# Variants of a minibinder designed against a ParB/RepB/Spo0J family protein

The target was a ParB/RepB/Spo0J family partition protein from Micromonospora.

Target sequence: MPDSTESTDQYQPPLAAVAPMRSHAVPLSSVVTHPANPRKVLNDLGELETSIREVGVIQPPVVLPASRVAAAWPAHAEKLVNAEWVVLVGARRRTAAGNVYGDDPDATLDVLVREDAIADDPLAQLDVMTAENVARSPLSPVEEARAFAEQEAAGRT

Starting binder sequence: SSKKEKILRKFREILDILLKKYEKFIKEDEEIDIVFHALKVAYNKIQKTKSPKVIKKLTKIFEKLKEKFLKLVKKKIKQ

All structures and binding effects described here, however plausible, were computed rather than measured.

## 1. Binder positions 15, 53 and 58

When introduced together, isoleucine in place of Leu15, tyrosine in place of Lys53 and serine in place of Leu58 severely impaired predicted binding. In the parent, the best design so far, Leu15 (helix 1) lay against the target's own Leu15. On helix 3, Lys53 grazed target Glu54 and Leu58 covered target Val55. No reliable pose emerged, but serine plausibly weakened a hydrophobic contact.

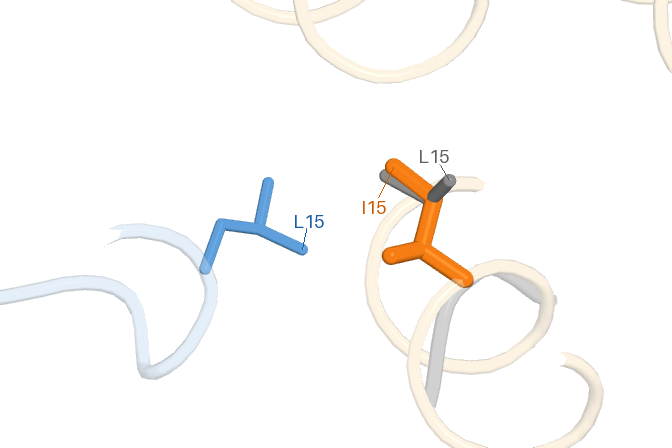
Isoleucine in place of binder Leu15, overlaid on the parent's pose near target Leu15, with the old side chain gray, the new orange and target residues blue. Only one of the repeated predictions is pictured each time, with dashes for its possible hydrogen bonds; the description keeps to bonds found in a majority of the models.

## 2. Binder positions 15 and 58

With methionine in place of Leu15 and phenylalanine in place of Leu58, the binder was predicted to hold the target far more loosely than the parent did. Its placement became uncertain. Both edits preserved hydrophobicity, suggesting that shape mattered against target Leu15, Val55 or both.

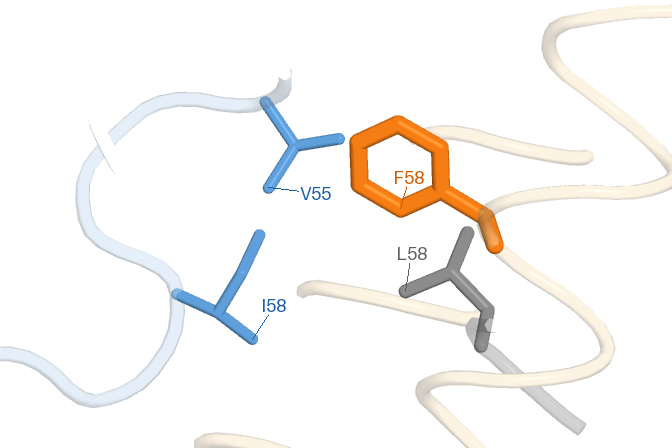
Phenylalanine in place of binder Leu58, with target Val55 and Ile58.

## 3. Binder positions 15, 30 and 45

Computed scoring placed tryptophan in place of Leu15, arginine in place of Glu30 and glutamate in place of Lys45 far below the parent. On helix 2, Glu30 had formed a salt bridge with target Arg114, while Lys45 had hydrogen-bonded to the target's Val55 backbone and contacted Val55 and Ile58. Either charge reversal, or tryptophan's bulk, could explain why no dependable pose remained.

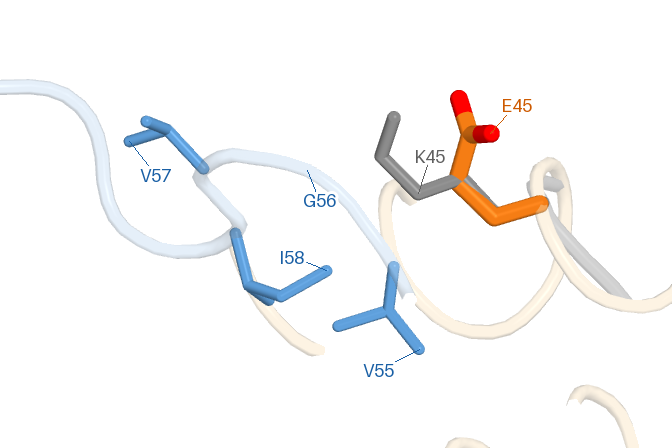
Glutamate in place of binder Lys45, overlaid on the parent's pose near target Val55 to Ile58.

## 4. Binder positions 12 and 53

Leucine in place of Arg12 with isoleucine in place of Lys53 was likely neutral for predicted binding. Arg12 (helix 1) had only brushed target Gln12, Pro13 and Pro14, and leucine similarly brushed target Leu15. Ile53 made no lasting contact, and binder Lys57 stopped packing against target Val55. Both edited positions appeared peripheral, and the parent was retained.

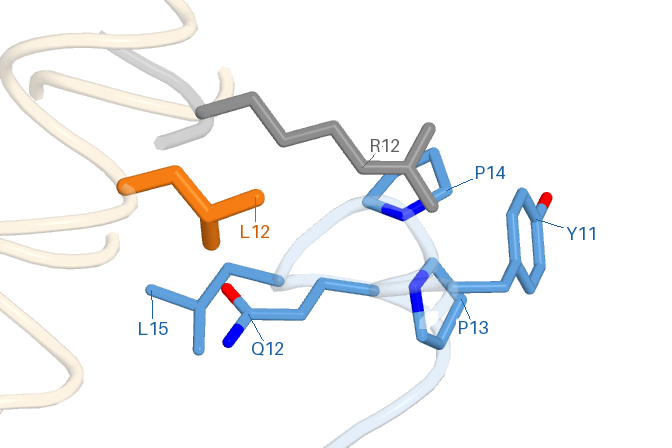
Leucine in place of binder Arg12, with target Tyr11 to Leu15.

## 5. Binder positions 38 and 43

Introducing tyrosine in place of Ala38 and methionine in place of Tyr43, both on helix 2, greatly impaired modelled binding. Ala38 had nestled against target Ile58 and Gln59, and Tyr43 against target Leu15. The complex could not be modelled reliably; a ring may have crowded the space that alanine occupied.

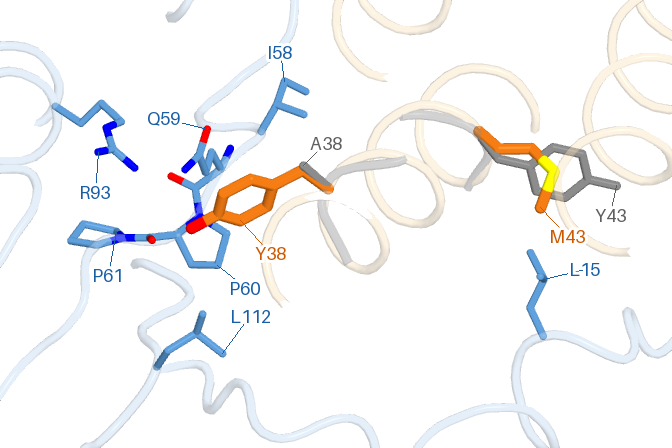
Tyrosine in place of binder Ala38 and methionine in place of Tyr43, overlaid on the parent's pose near target Leu15, Ile58 and Gln59.

## 6. Binder positions 45 and 53

After aspartate in place of Lys45 and leucine in place of Lys53, the binder's predicted hold was much looser than the parent's. No clear pose was found. Since position 53 had tolerated isoleucine, aspartate was the likelier cause: it is short and cannot donate a hydrogen bond to the target's Val55 backbone.

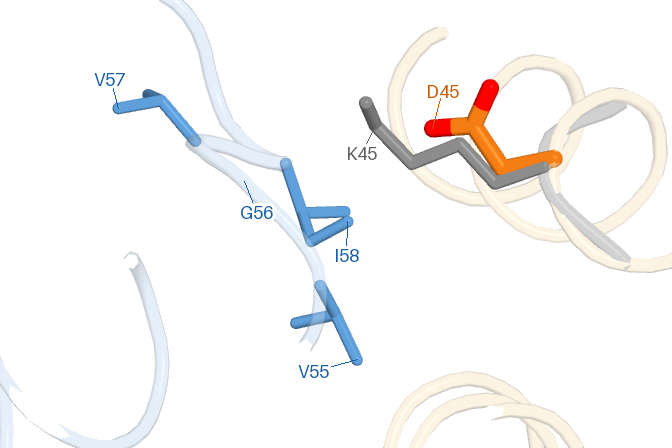
Aspartate in place of binder Lys45, overlaid on the parent's pose near target Val55 to Ile58.

## 7. Binder positions 19, 41 and 58

The prediction for phenylalanine in place of Leu19, glutamine in place of Val41 and tyrosine in place of Leu58 fell far below the parent's. Leu19 (helix 1), Val41 (helix 2) and Leu58 had met target Val18, Ile58 and Val55, respectively. Added bulk or polarity at these aliphatic contacts may explain the unresolved pose.

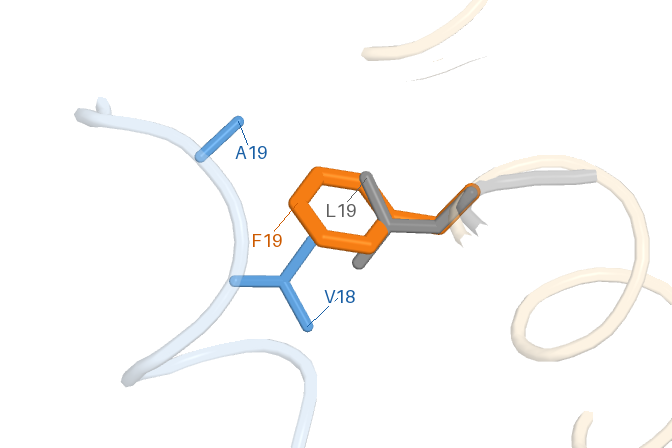
Phenylalanine in place of binder Leu19, overlaid on the parent's pose near target Val18 and Ala19.

## 8. Binder positions 53 and 58

Tyrosine in place of Lys53 with alanine in place of Leu58 was predicted to be strongly detrimental to binding. The binder had no well-defined position. Lys53 had been marginal, so suspicion fell on alanine, probably too small to cover target Val55.

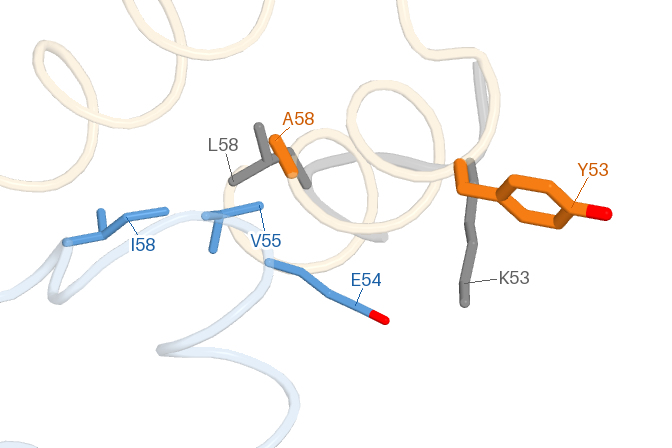
Alanine in place of binder Leu58 and tyrosine in place of Lys53, with target Glu54, Val55 and Ile58.

## 9. Binder positions 45, 58 and 65

When combined, arginine in place of Lys45, glutamate in place of Leu58 and threonine in place of Leu65 sharply impaired predicted binding. Leu65 (helix 3) had only skimmed target Ile58. Arginine preserved charge, whereas glutamate introduced one where leucine had met hydrophobic target Val55. That seemed unfavorable, although no credible pose was available to confirm it.

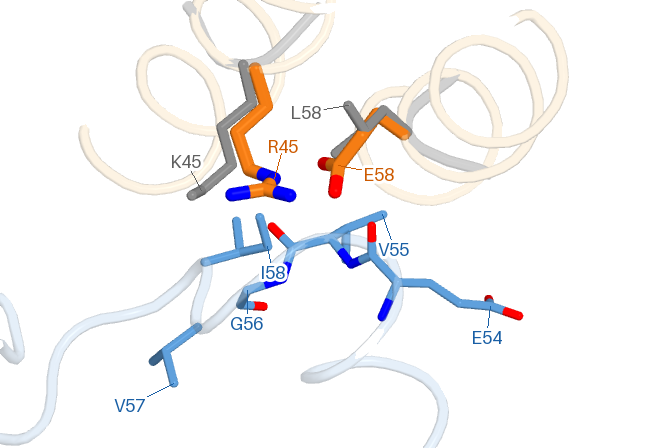
Arginine in place of binder Lys45 and glutamate in place of Leu58, overlaid on the parent's pose near target Glu54 to Ile58.

## 10. Binder positions 15, 19 and 58

With arginine in place of Leu15, isoleucine in place of Leu19 and methionine in place of Leu58, the binder was expected to hold on far more loosely. Its pose was uncertain. The leucines had contacted target Leu15, Val18 and Val55, so either the new charge or altered shapes may have disturbed nonpolar packing.

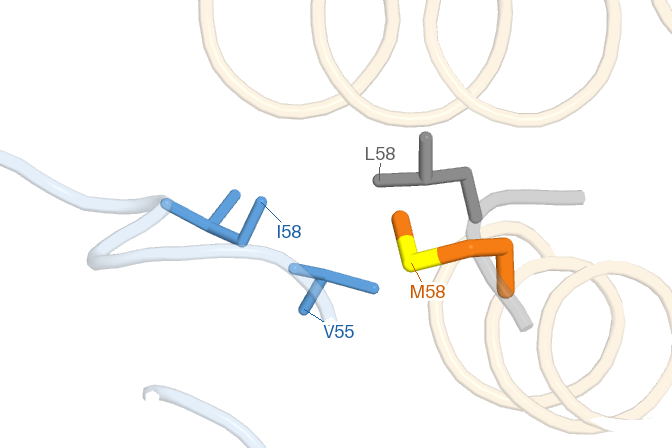
Methionine in place of binder Leu58, with target Val55 and Ile58.

## 11. Binder positions 16, 53 and 58

Modelling ranked proline in place of Asp16, glutamate in place of Lys53 and phenylalanine in place of Leu58 far below the parent. No trustworthy complex resulted. Asp16 had lacked stable target contacts, but proline could have distorted helix 1. Glutamate might also have repelled target Glu54, and phenylalanine had already appeared in a much poorer variant.

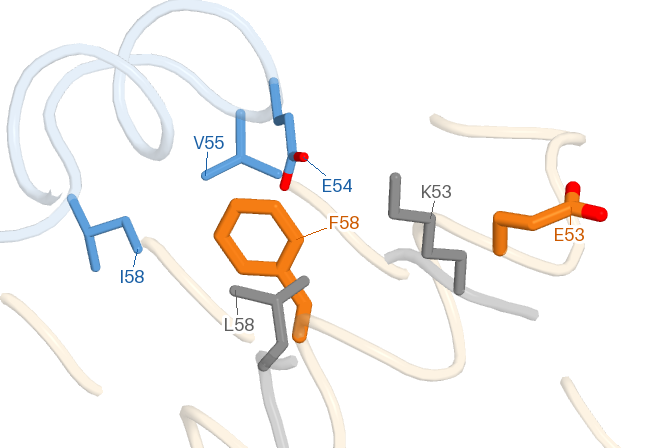
Phenylalanine in place of binder Leu58 and glutamate in place of Lys53, with target Glu54, Val55 and Ile58.

## 12. Binder positions 12, 61 and 68

Glutamate in place of Arg12, tyrosine in place of Ile61 and arginine in place of Lys68 were together likely detrimental to predicted binding. On helix 3, Ile61 had rested against target Ile58, while Lys68 had grazed target Gln59. The pose was unreliable, but tyrosine, replacing the only substantial contact, was the most plausible cause.

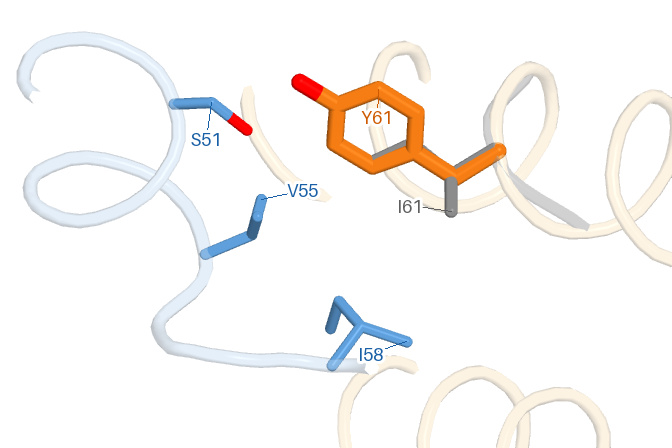
Tyrosine in place of binder Ile61, overlaid on the parent's pose near target Ser51, Val55 and Ile58.

## 13. Binder positions 19, 40 and 57

Introducing tryptophan in place of Leu19 and tyrosines in place of Lys40 and Lys57 impaired predicted binding. The binder shifted: Trp19 reached target Pro13 and Pro14 as well as Val18, and Tyr40 (helix 2) exchanged target Leu15 for Tyr11 and Pro13. Tyr57 (helix 3) hydrogen-bonded to target Ser51 but lacked lysine's salt bridge with target Glu54. The added aromatic packing perhaps could not offset that loss.

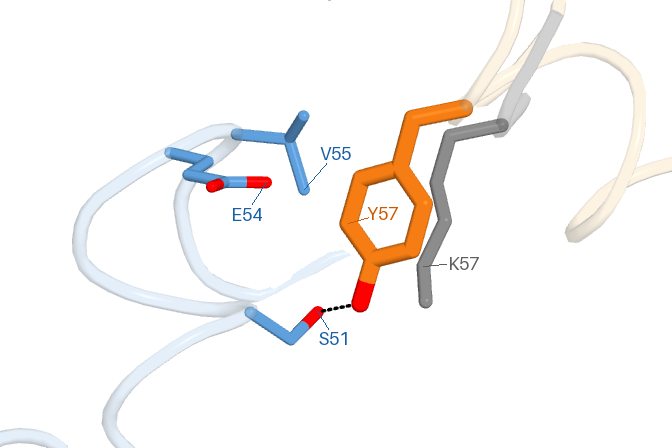
Tyrosine in place of binder Lys57, with target Ser51, Glu54 and Val55.

## 14. Binder positions 16 and 38

After phenylalanine in place of both Asp16 and Ala38, the modelled hold was looser than the parent's. Phe16 gained contact with target Val18, while Phe38 met target Gln59 and Pro60 but no longer Ile58. Binder Ile34 lost target Gln59, and the two Leu15 residues separated. The ring at position 38 may have disturbed the seating of helix 2.

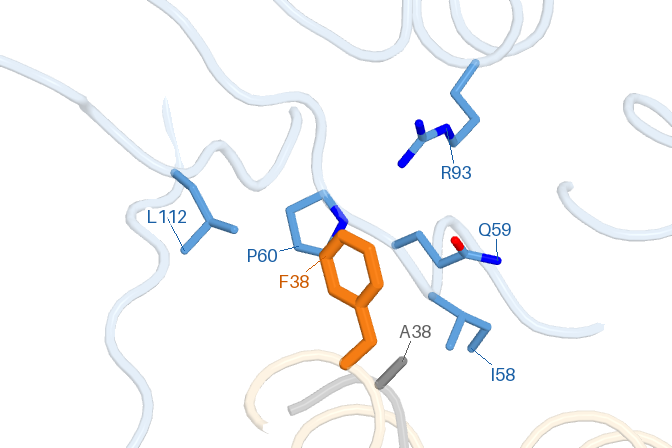
Phenylalanine in place of binder Ala38, with target Ile58, Gln59 and Pro60.

## 15. Binder positions 27 and 33

Computed scoring placed glutamine in place of Lys27 with tyrosine in place of Asp33 above the parent. Asp33 (helix 2) had formed a salt bridge with target Arg22. Tyrosine instead lay across target Ala19, Pro20, Met21 and Leu112, a nonpolar surface suited to a ring, and hydrogen-bonded to the Met21 backbone. Gln27 (helix 1) only brushed target Val18 and Pro20, where lysine had made no lasting contact, so tyrosine probably contributed more, though it was not tested alone.

The pose also shifted. Binder Leu15 moved from target Leu15 to Tyr11, binder Asp16 hydrogen-bonded to that tyrosine, and binder Leu19 reached target Pro13. This variant became the parent.

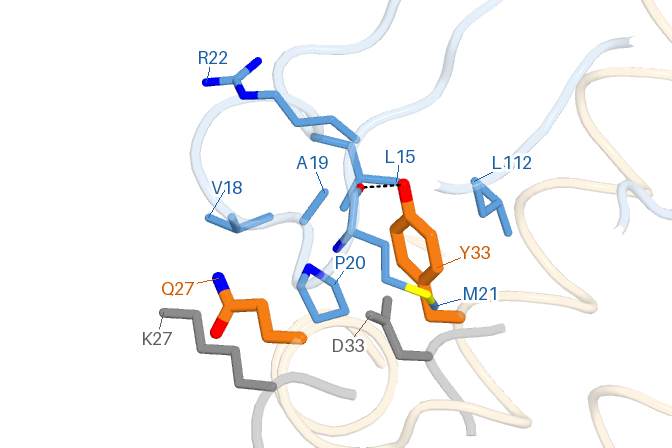
Tyrosine in place of binder Asp33 and glutamine in place of Lys27, with target Val18 to Arg22 and Leu112.

## 16. Binder positions 38, 42 and 54

Arginine in place of Ala38, leucine in place of Ala42 and alanine in place of Val54 were together predicted to be highly detrimental. Ala42 (helix 2) had lightly touched target Ile58, and Val54 (helix 3) target Glu54 and Val55. No convincing pose remained. Enlarging both alanines probably crowded target Ile58, consistent with the earlier edits at position 38.

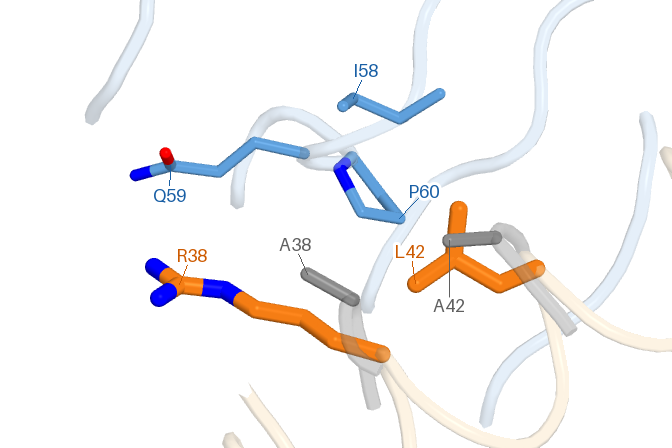
Arginine in place of binder Ala38 and leucine in place of Ala42, with target Ile58, Gln59 and Pro60.

## 17. Binder positions 27 and 57

When introduced together, asparagine in place of Gln27 and glutamate in place of Lys57 impaired predicted binding. Asn27 contacted target Ala16 and hydrogen-bonded to the target's Ala17 backbone. Glu57, however, put a like charge beside target Glu54, replacing lysine's salt bridge and packing. Binder Lys53 took over the bridge, apparently without compensating, and binder His37 lost its hydrogen bond to target Asp110.

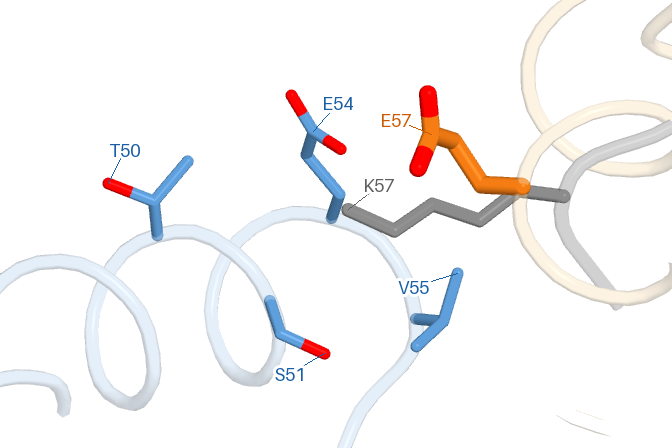
Glutamate in place of binder Lys57, with target Ser51, Glu54 and Val55.

## 18. Binder positions 30, 34 and 37

With glutamine in place of Glu30, valine in place of Ile34 and tyrosine in place of His37, the binder was predicted to hold the target far more tightly than the parent did. Gln30 traded the salt bridge with target Arg114 for a hydrogen bond and packed against target Pro20, Met21 and Arg114. The smaller Val34 kept target Met21, Gln59 and Leu112 but lost Val62. Tyr37 retained histidine's packing on target Pro60 and Leu112, and hydrogen-bonded to target Ser23 instead of Asp110.

Helix 2 may thus have fitted this largely nonpolar surface better, although no edit could be credited individually. All three were carried forward.

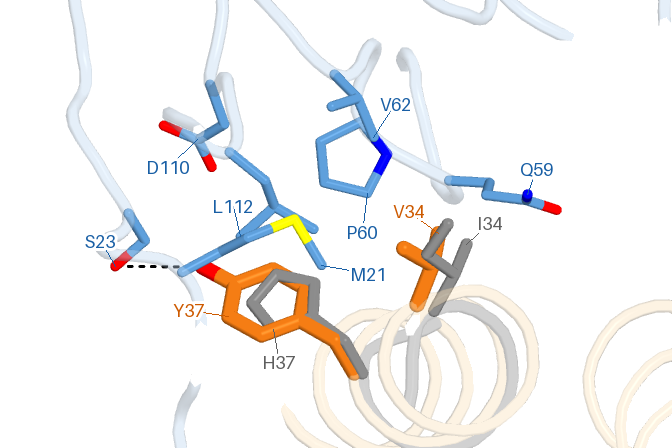
Valine in place of binder Ile34 and tyrosine in place of His37, with target Met21, Ser23, Gln59, Pro60 and Leu112.

## 19. Binder positions 12 and 37

The prediction for leucine in place of Arg12 with arginine in place of Tyr37 lay far below the parent's. Arg37 still hydrogen-bonded to target Ser23 but no longer packed against Ser23, Pro60 or Leu112, suggesting that the ring mattered. Leu12 had been tolerated earlier, but here it removed Arg12's contact with target Tyr11 and may have shared responsibility.

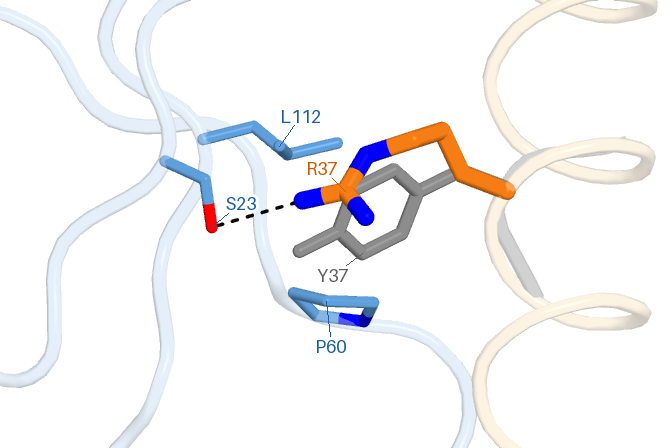
Arginine in place of binder Tyr37, with target Ser23, Pro60 and Leu112.

## Final design and target preferences

Variant 18 was the best overall, with a confidently modelled interface and predicted binding far above the starting design's. It carried five edits, giving Gln27, Gln30, Tyr33, Val34 and Tyr37.

Final binder sequence: SSKKEKILRKFREILDILLKKYEKFIQEDQEIYVVFYALKVAYNKIQKTKSPKVIKKLTKIFEKLKEKFLKLVKKKIKQ

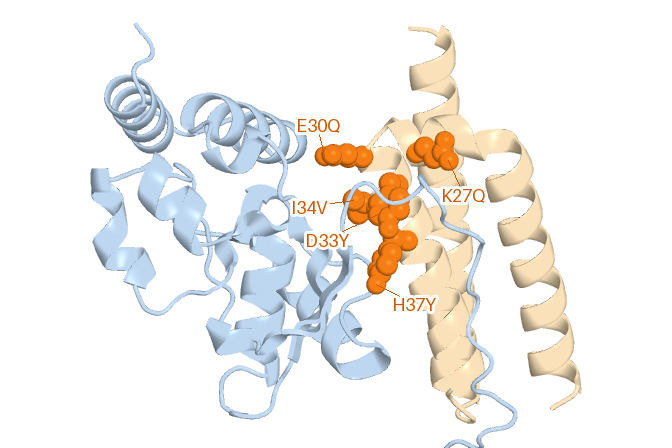
The final complex, with the target pale blue, the binder pale orange and side chains differing from the start as orange spheres.

The predictions favored a helix 2 with tyrosines at positions 33 and 37, covering target Ala19 to Met21, Pro60 and Leu112, alongside a compact hydrophobic residue at 34 and glutamine at 30 facing target Arg114. Helix 1 contributed Arg12, Leu15 and Asp16 against target Tyr11, and Leu19 against target Pro13.

Around target Val55 and Ile58, they favored keeping the binder's small Ala38, its aliphatic Val41, Leu58 and Ile61, and two lysines: Lys45 for the target's Val55 backbone and Lys57 for target Glu54. They disfavored bulk at 38, acids at 45 or 57, arginine at 37 and every tested replacement of Leu15 or Leu58, although each of these was assessed only alongside other edits.